Mutations in a minibinder against UPF0102 protein GNP35_08915

An isoleucine on a strand of UPF0102 protein GNP35_08915, from Psychrosphaera, offers a binder both a backbone to pair with and a greasy side chain to rest against. Nearby, a helix presents hydrophobic residues among lysines and glutamines. The target sequence, which may be one domain of the protein, is: MCKEKSLSNQSKTNNQTAKQKVGSLKEQQAKDFLIDSGLYFVDQNFNCKLGEVDLIFTNYDKTTFIFVEVRYRKNSAFGGAAQSVTYQKQQKVKKAAIFYLQKRKLDPNIRFDVIAFENNQLNWIQSAFS

The starting minibinder, 73 residues long, is: QPPPSPGSMRILDLLAMLDDPDFREVMEAMRKNFEREEEEAEDPETAYRRNRAYRSFLRRLYREFLRRQARRR

All structures, and all judgments of whether binding rises, falls or holds, are computed rather than measured. Each round mutates the parent, the best binder so far.

Initially, binder M9 pairs backbones with that isoleucine, target I110, and binder R10 forms a salt bridge with target D107. The binder's first helix rests against target I98 and F112, while its second runs past target K95, F99 and K105.

Round 1 introduces S5P, M9D, V26L and N33A, and the variant is predicted to bind far more weakly. No reliable pose emerges. Aspartate puts a charge where M9 lay against target I110 and F112, a plausible cost, but the other mutations, including those facing target I98 and F99, may contribute. The parent stays.

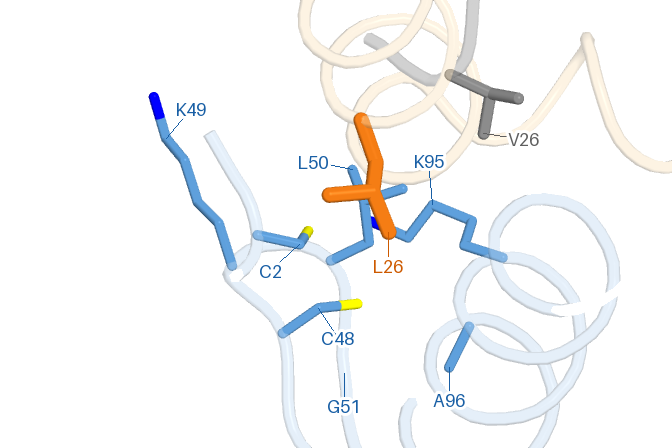
V26L near target L50 and K95, with the variant laid onto the parent's pose; old side chains are gray, new ones orange and target residues blue. In every panel, a dashed line is a polar contact in that particular model; the text counts only contacts that most of the models share.

In round 2, P6R and R36A leave predicted affinity about the same. Neither original residue touches the target steadily, and R6 does not either. A36, in the second helix, meets target M1 without evident benefit. Neither mutation is kept.

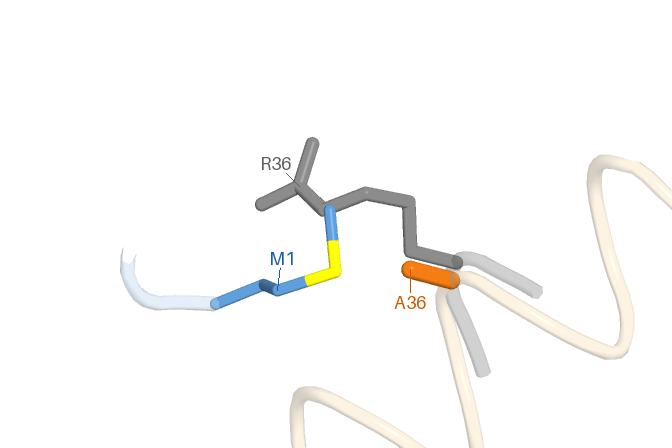
R36A beside target M1.

Round 3 combines R10K, K32G, F34Y and E37Y, which together are expected to reduce affinity sharply and are discarded. K10 still hydrogen bonds to the backbone of target D107 but loses the salt bridge, and Y37 gives up the bridge to target K105. G32 and Y34 make no steady contact. Lost charge pairing may explain the drop, as may a helix loosened by glycine.

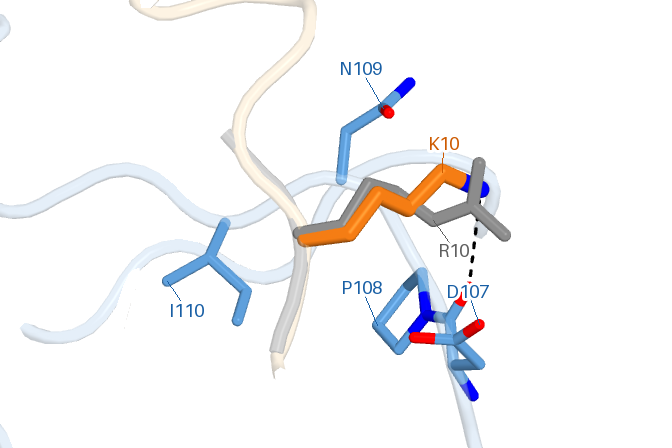
R10K with target D107, P108 and N109.

With R10L, L15K, F34L and F57L, round 4 underperforms badly in silico and is set aside. The binder cannot be placed with confidence. Leucine cannot reproduce the polar bonds from R10 to target D107, and lysine brings a charge to where L15 touched target I98. Shrinking both phenylalanines could also disturb the binder's own packing.

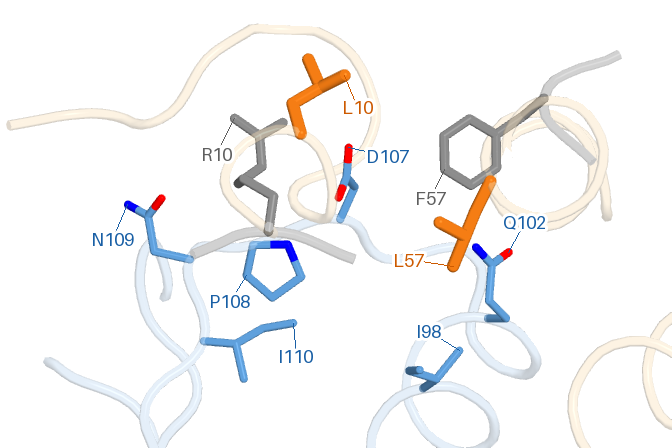
R10L and F57L near target Q102 and D107, with the variant laid onto the parent's pose.

Round 5 tries M9W, R10H and I11Y, and predicted binding weakens. The binder adopts a different pose, with W9 against target K94, I98, I110 and F112 but without the backbone pairing. H10 and Y11 no longer engage the target. A large hydrophobic patch apparently does not compensate for the loop's original arrangement, and the parent is retained.

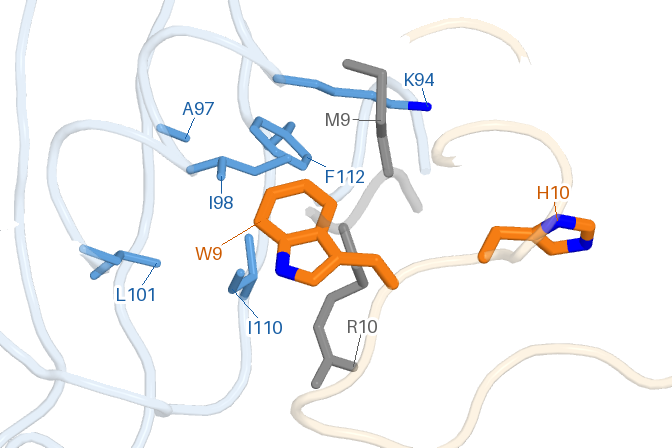
M9W and R10H near target I98, I110 and F112, with the old binder laid onto the new pose.

P6Y, R10M, I11M and F57S, in round 6, are expected to reduce affinity greatly. The pose shifts, and Y6 settles among target I98, L101, Q102, D107 and I110. Both new methionines lack steady contacts, as does S57, and binder M9 loses its pairing with target I110. Again, new packing accompanies a displaced loop. The set is dropped.

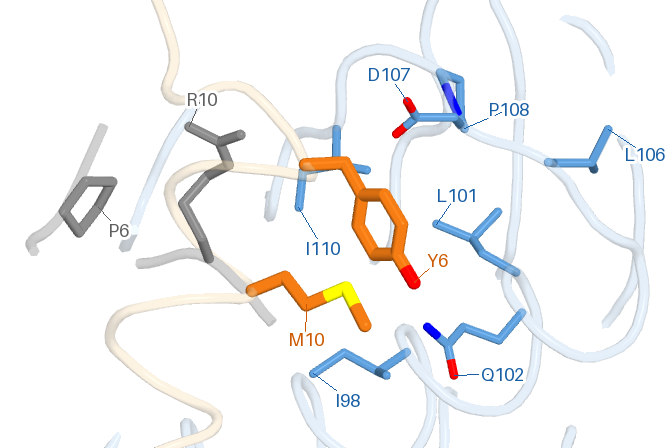
P6Y and R10M near target I98, D107 and I110, with the old binder laid onto the new pose.

Round 7 pairs L18I with V26Y, underperforms in silico and is not kept. I18, between the first two helices, extends its contacts from target K95 to K94 and I98, and the neighboring backbone gains hydrogen bonds to target Q91. However, Y26 leaves target K95 and I98 for L50 and F99, and binder D22 loses its salt bridge to K95. The bulky ring may push the second helix out of place.

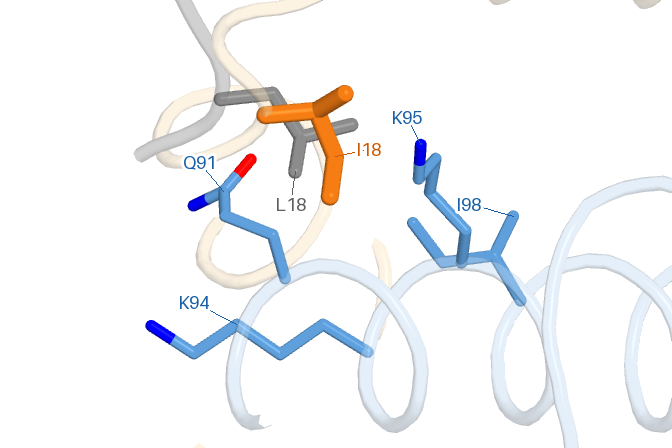
L18I with target Q91, K94, K95 and I98.

The round 8 variant carries L15F, E25K, A29E and K32N and is predicted to bind more weakly. F15 adds contact with target Q102, and E29 reaches target C2 and K49, while N32 stays clear. K25, though, sets a positive charge beside target K95, where glutamate had formed a salt bridge. That repulsion is a likely liability, and the parent stands.

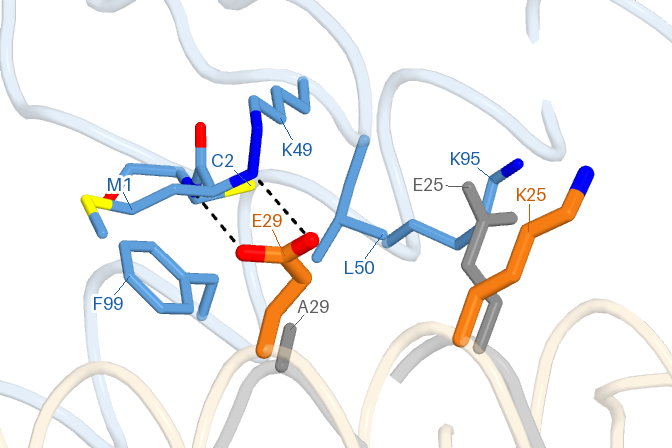
A29E and E25K with target C2, K49, L50 and K95.

Round 9 brings M17T, V26L and F34M, and the variant outperforms the parent in silico. T17 trades packing against target S130 for hydrogen bonds to target K94 and, through its backbone, Q91. L26 keeps valine's contacts with target K95 and I98 and also reaches F99, while M34 makes no steady contact. A small polar residue seems suited to the polar patch, and leucine to the hydrophobic one, though neither is tested alone. This becomes the parent, which suggests V26L was not the main problem in round 1.

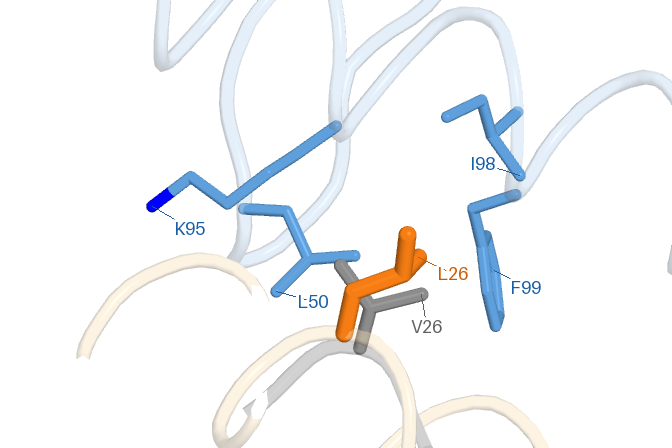
V26L with target K95, I98 and F99.

For S5G and S8T in round 10, predicted affinity is essentially unchanged. In the N-terminal loop, G5 loses a hydrogen bond to target T64, while T8 rests on target R111, which serine only grazed. These effects may be small or may cancel. The parent remains.

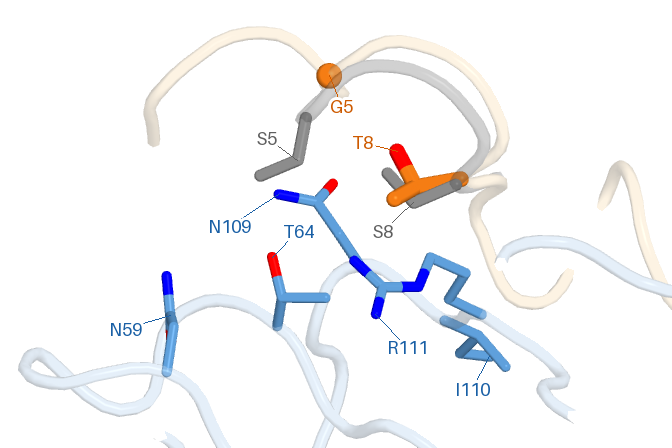
S8T and S5G near target T64 and R111.

In round 11, A29V and F65Y are expected to enhance affinity, and both are carried forward. V29 touches target L50 but not F99, whereas alanine touched both, and position 65 in the third helix stays off the interface. Binder N33 and E37 gain polar bonds to target K103, and binder D22 to target Q91, but the backbone bonds to Q91 disappear. These mixed changes do not clearly explain the gain.

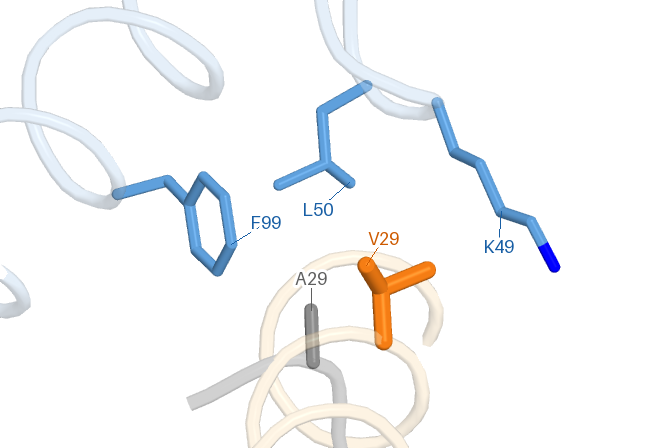
A29V with target K49, L50 and F99.

Round 12 makes S8Q and L14F, giving a variant predicted to bind much more weakly. Q8 gains a hydrogen bond to target T64. F14 keeps target I110 and F112 and reaches S130, but leaves K94 and I98, and binder R10 loses its bond to the backbone of target D107. Leucine may fit between the target's helix and strand in a way the rigid ring cannot. Both mutations are discarded.

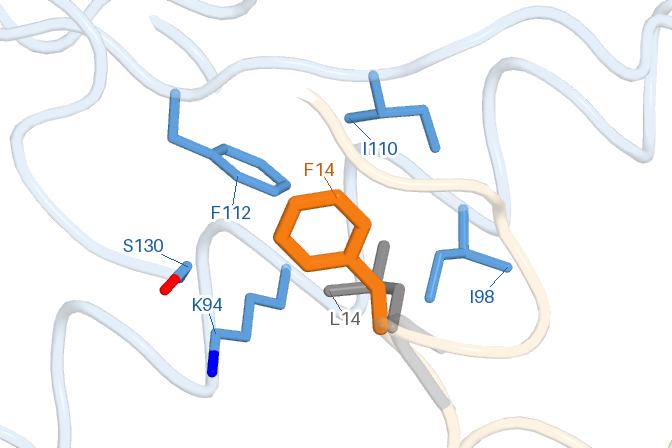
L14F with target K94, I98, I110 and F112.

With I11L, D20P, M30L and E42P, round 13 is predicted to bind more tightly and supplies the new parent. L11 only brushes target I98, Q102 and I110, where isoleucine packed, but neighboring R10 gains hydrogen bonds to target N109 and the P108 backbone. L30 preserves methionine's contacts with target F99 and Q102. The prolines, at the start of the second helix and in the loop after it, do not touch the target and may stiffen the binder. No mutation can be credited individually.

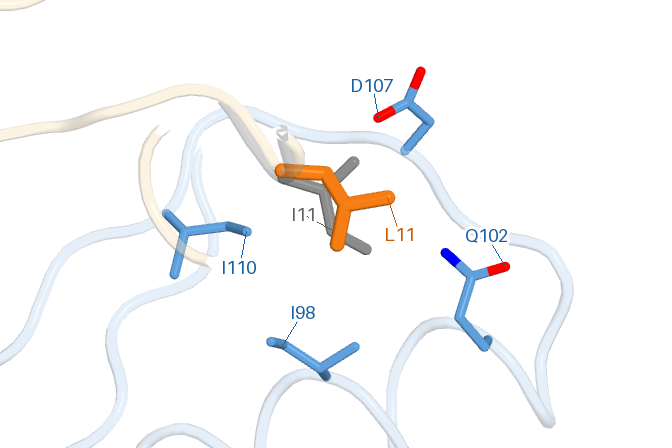
I11L with target I98, Q102, D107 and I110.

Round 14 tests M9W, L18N and E25V, which are expected to reduce affinity severely and are not adopted. The pose becomes uncertain. Tryptophan again replaces the residue paired with target I110, asparagine removes the leucine lying along target K94 and K95, and valine cannot form a salt bridge with K95. Any of these could matter.

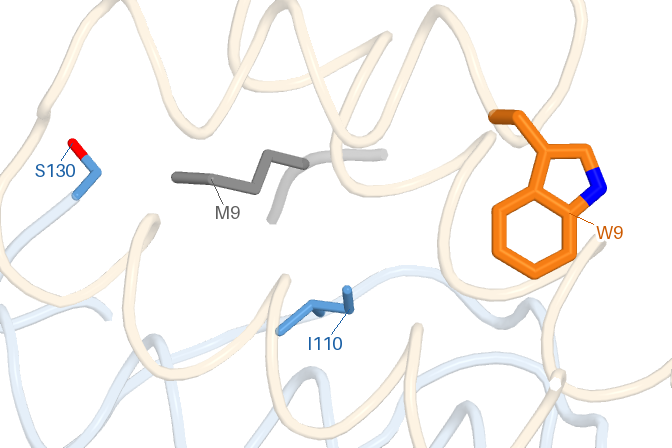
M9W near target I110 and S130, with the variant laid onto the parent's pose.

D22S and N33A perform about as well as the parent in silico in round 15, and it stays in place. S22 exchanges the salt bridge to target K95 for a hydrogen bond to target Q91, and A33 touches target F99 as asparagine did. The bridge from position 22 thus appears dispensable, perhaps because binder E25 also pairs with K95.

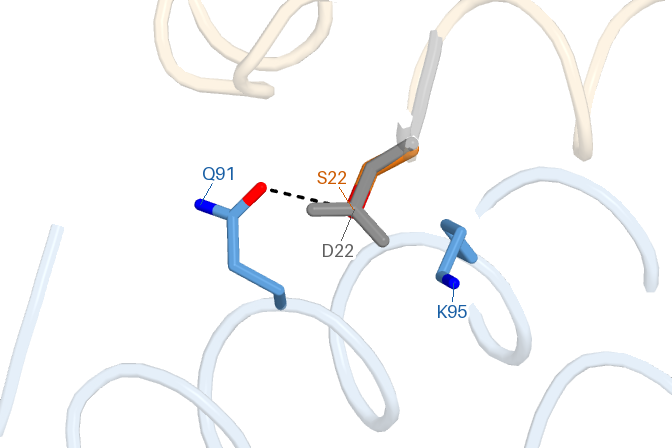
D22S with target Q91 and K95.

In round 16, L15K, L18V, D19Y and E37D make predicted binding far weaker, and all are dropped. No dependable pose is found. In the parent, L18 lies along target K94 and K95, D19 hydrogen bonds to target Y87, and E37 pairs with target K105. Shorter or bulkier replacements may spoil these contacts, while K15 again puts charge near target I98.

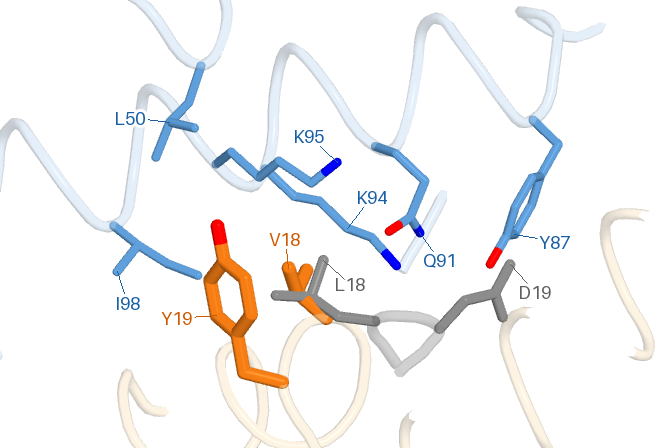
L18V and D19Y near target Y87, K94 and K95, with the variant laid onto the parent's pose.

Round 17 combines S8I, M9Q, L11H and V29W and underperforms heavily in silico. W29 meets target K49, L50 and F99, just as valine does in the parent. The loop, however, moves: I8 lands on target I98, Q9 leaves target I110, and H11 bonds to the backbone of target P108, which binder R10 releases along with N109. This rearrangement seems the likelier cause. The parent is kept.

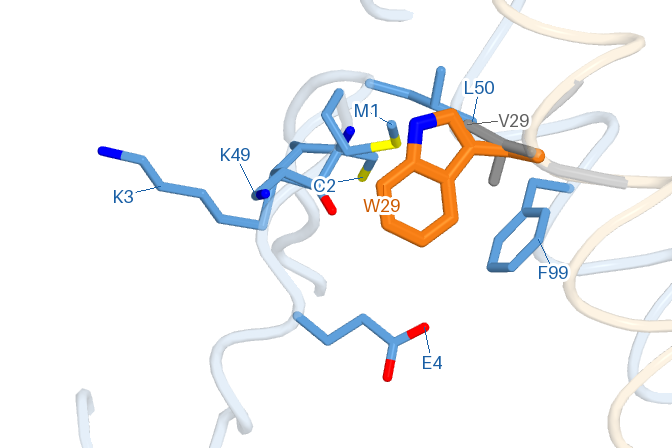
V29W with target K49, L50 and F99.

Round 18 applies M9D and F57L, and the variant is predicted to bind more weakly, so it is not retained. L57 touches target Q102 as phenylalanine did. D9 abandons target I110 for a backbone bond to target D107, and binder R10 loses its salt bridge to that residue. As in the other variants at position 9, the original pairing is missing, suggesting that methionine helps seat the loop.

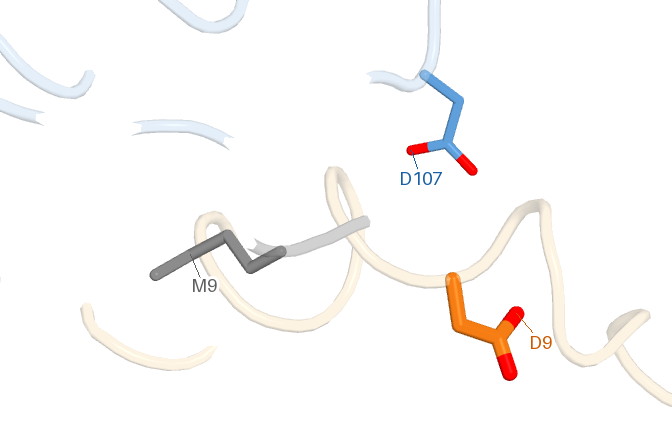
M9D near target D107, with the old binder laid onto the new pose.

The best design is the round 13 variant, carrying I11L, M17T, D20P, V26L, A29V, M30L, F34M, E42P and F65Y. It far outperforms the start in silico, and its interface is modelled with confidence. Its sequence is: QPPPSPGSMRLLDLLATLDPPDFRELMEVLRKNMEREEEEAPDPETAYRRNRAYRSFLRRLYREYLRRQARRR

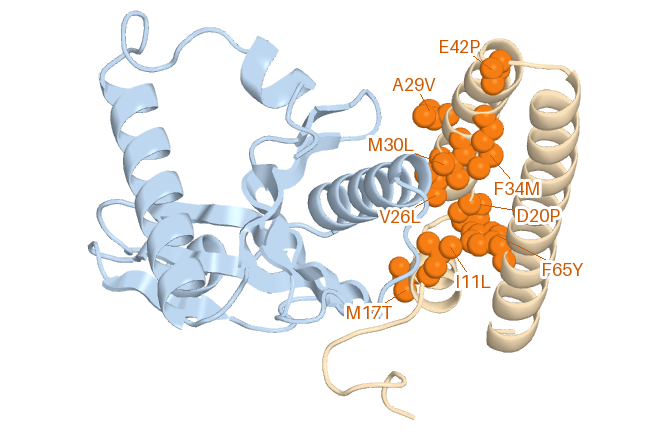
The final complex, with the target pale blue, the binder pale orange and side chains that differ from the start as orange spheres.

The predictions favor a binder that keeps M9 paired with the backbone of target I110 and R10 bonded to target D107, P108 and N109. Every variant altering either position underperforms in silico, though always alongside other mutations. They also favor moderately sized aliphatic side chains: L14 between target I98 and F112, L18 along target K94 and K95, L26 on target I98, and V29 and L30 by target F99.

Around that hydrophobic center, the favored residues are polar: T17 at target Q91 and K94, D19 at target Y87, and glutamates 25 and 37 facing target K95 and K105. Binder positions 5, 8, 22, 33 and 36 appear tolerant of small substitutions. The predictions argue against aromatic rings at 9, 14 and 26, positive charge at 15 or 25, and any new contact gained by pulling the binder's loop off the target's strand.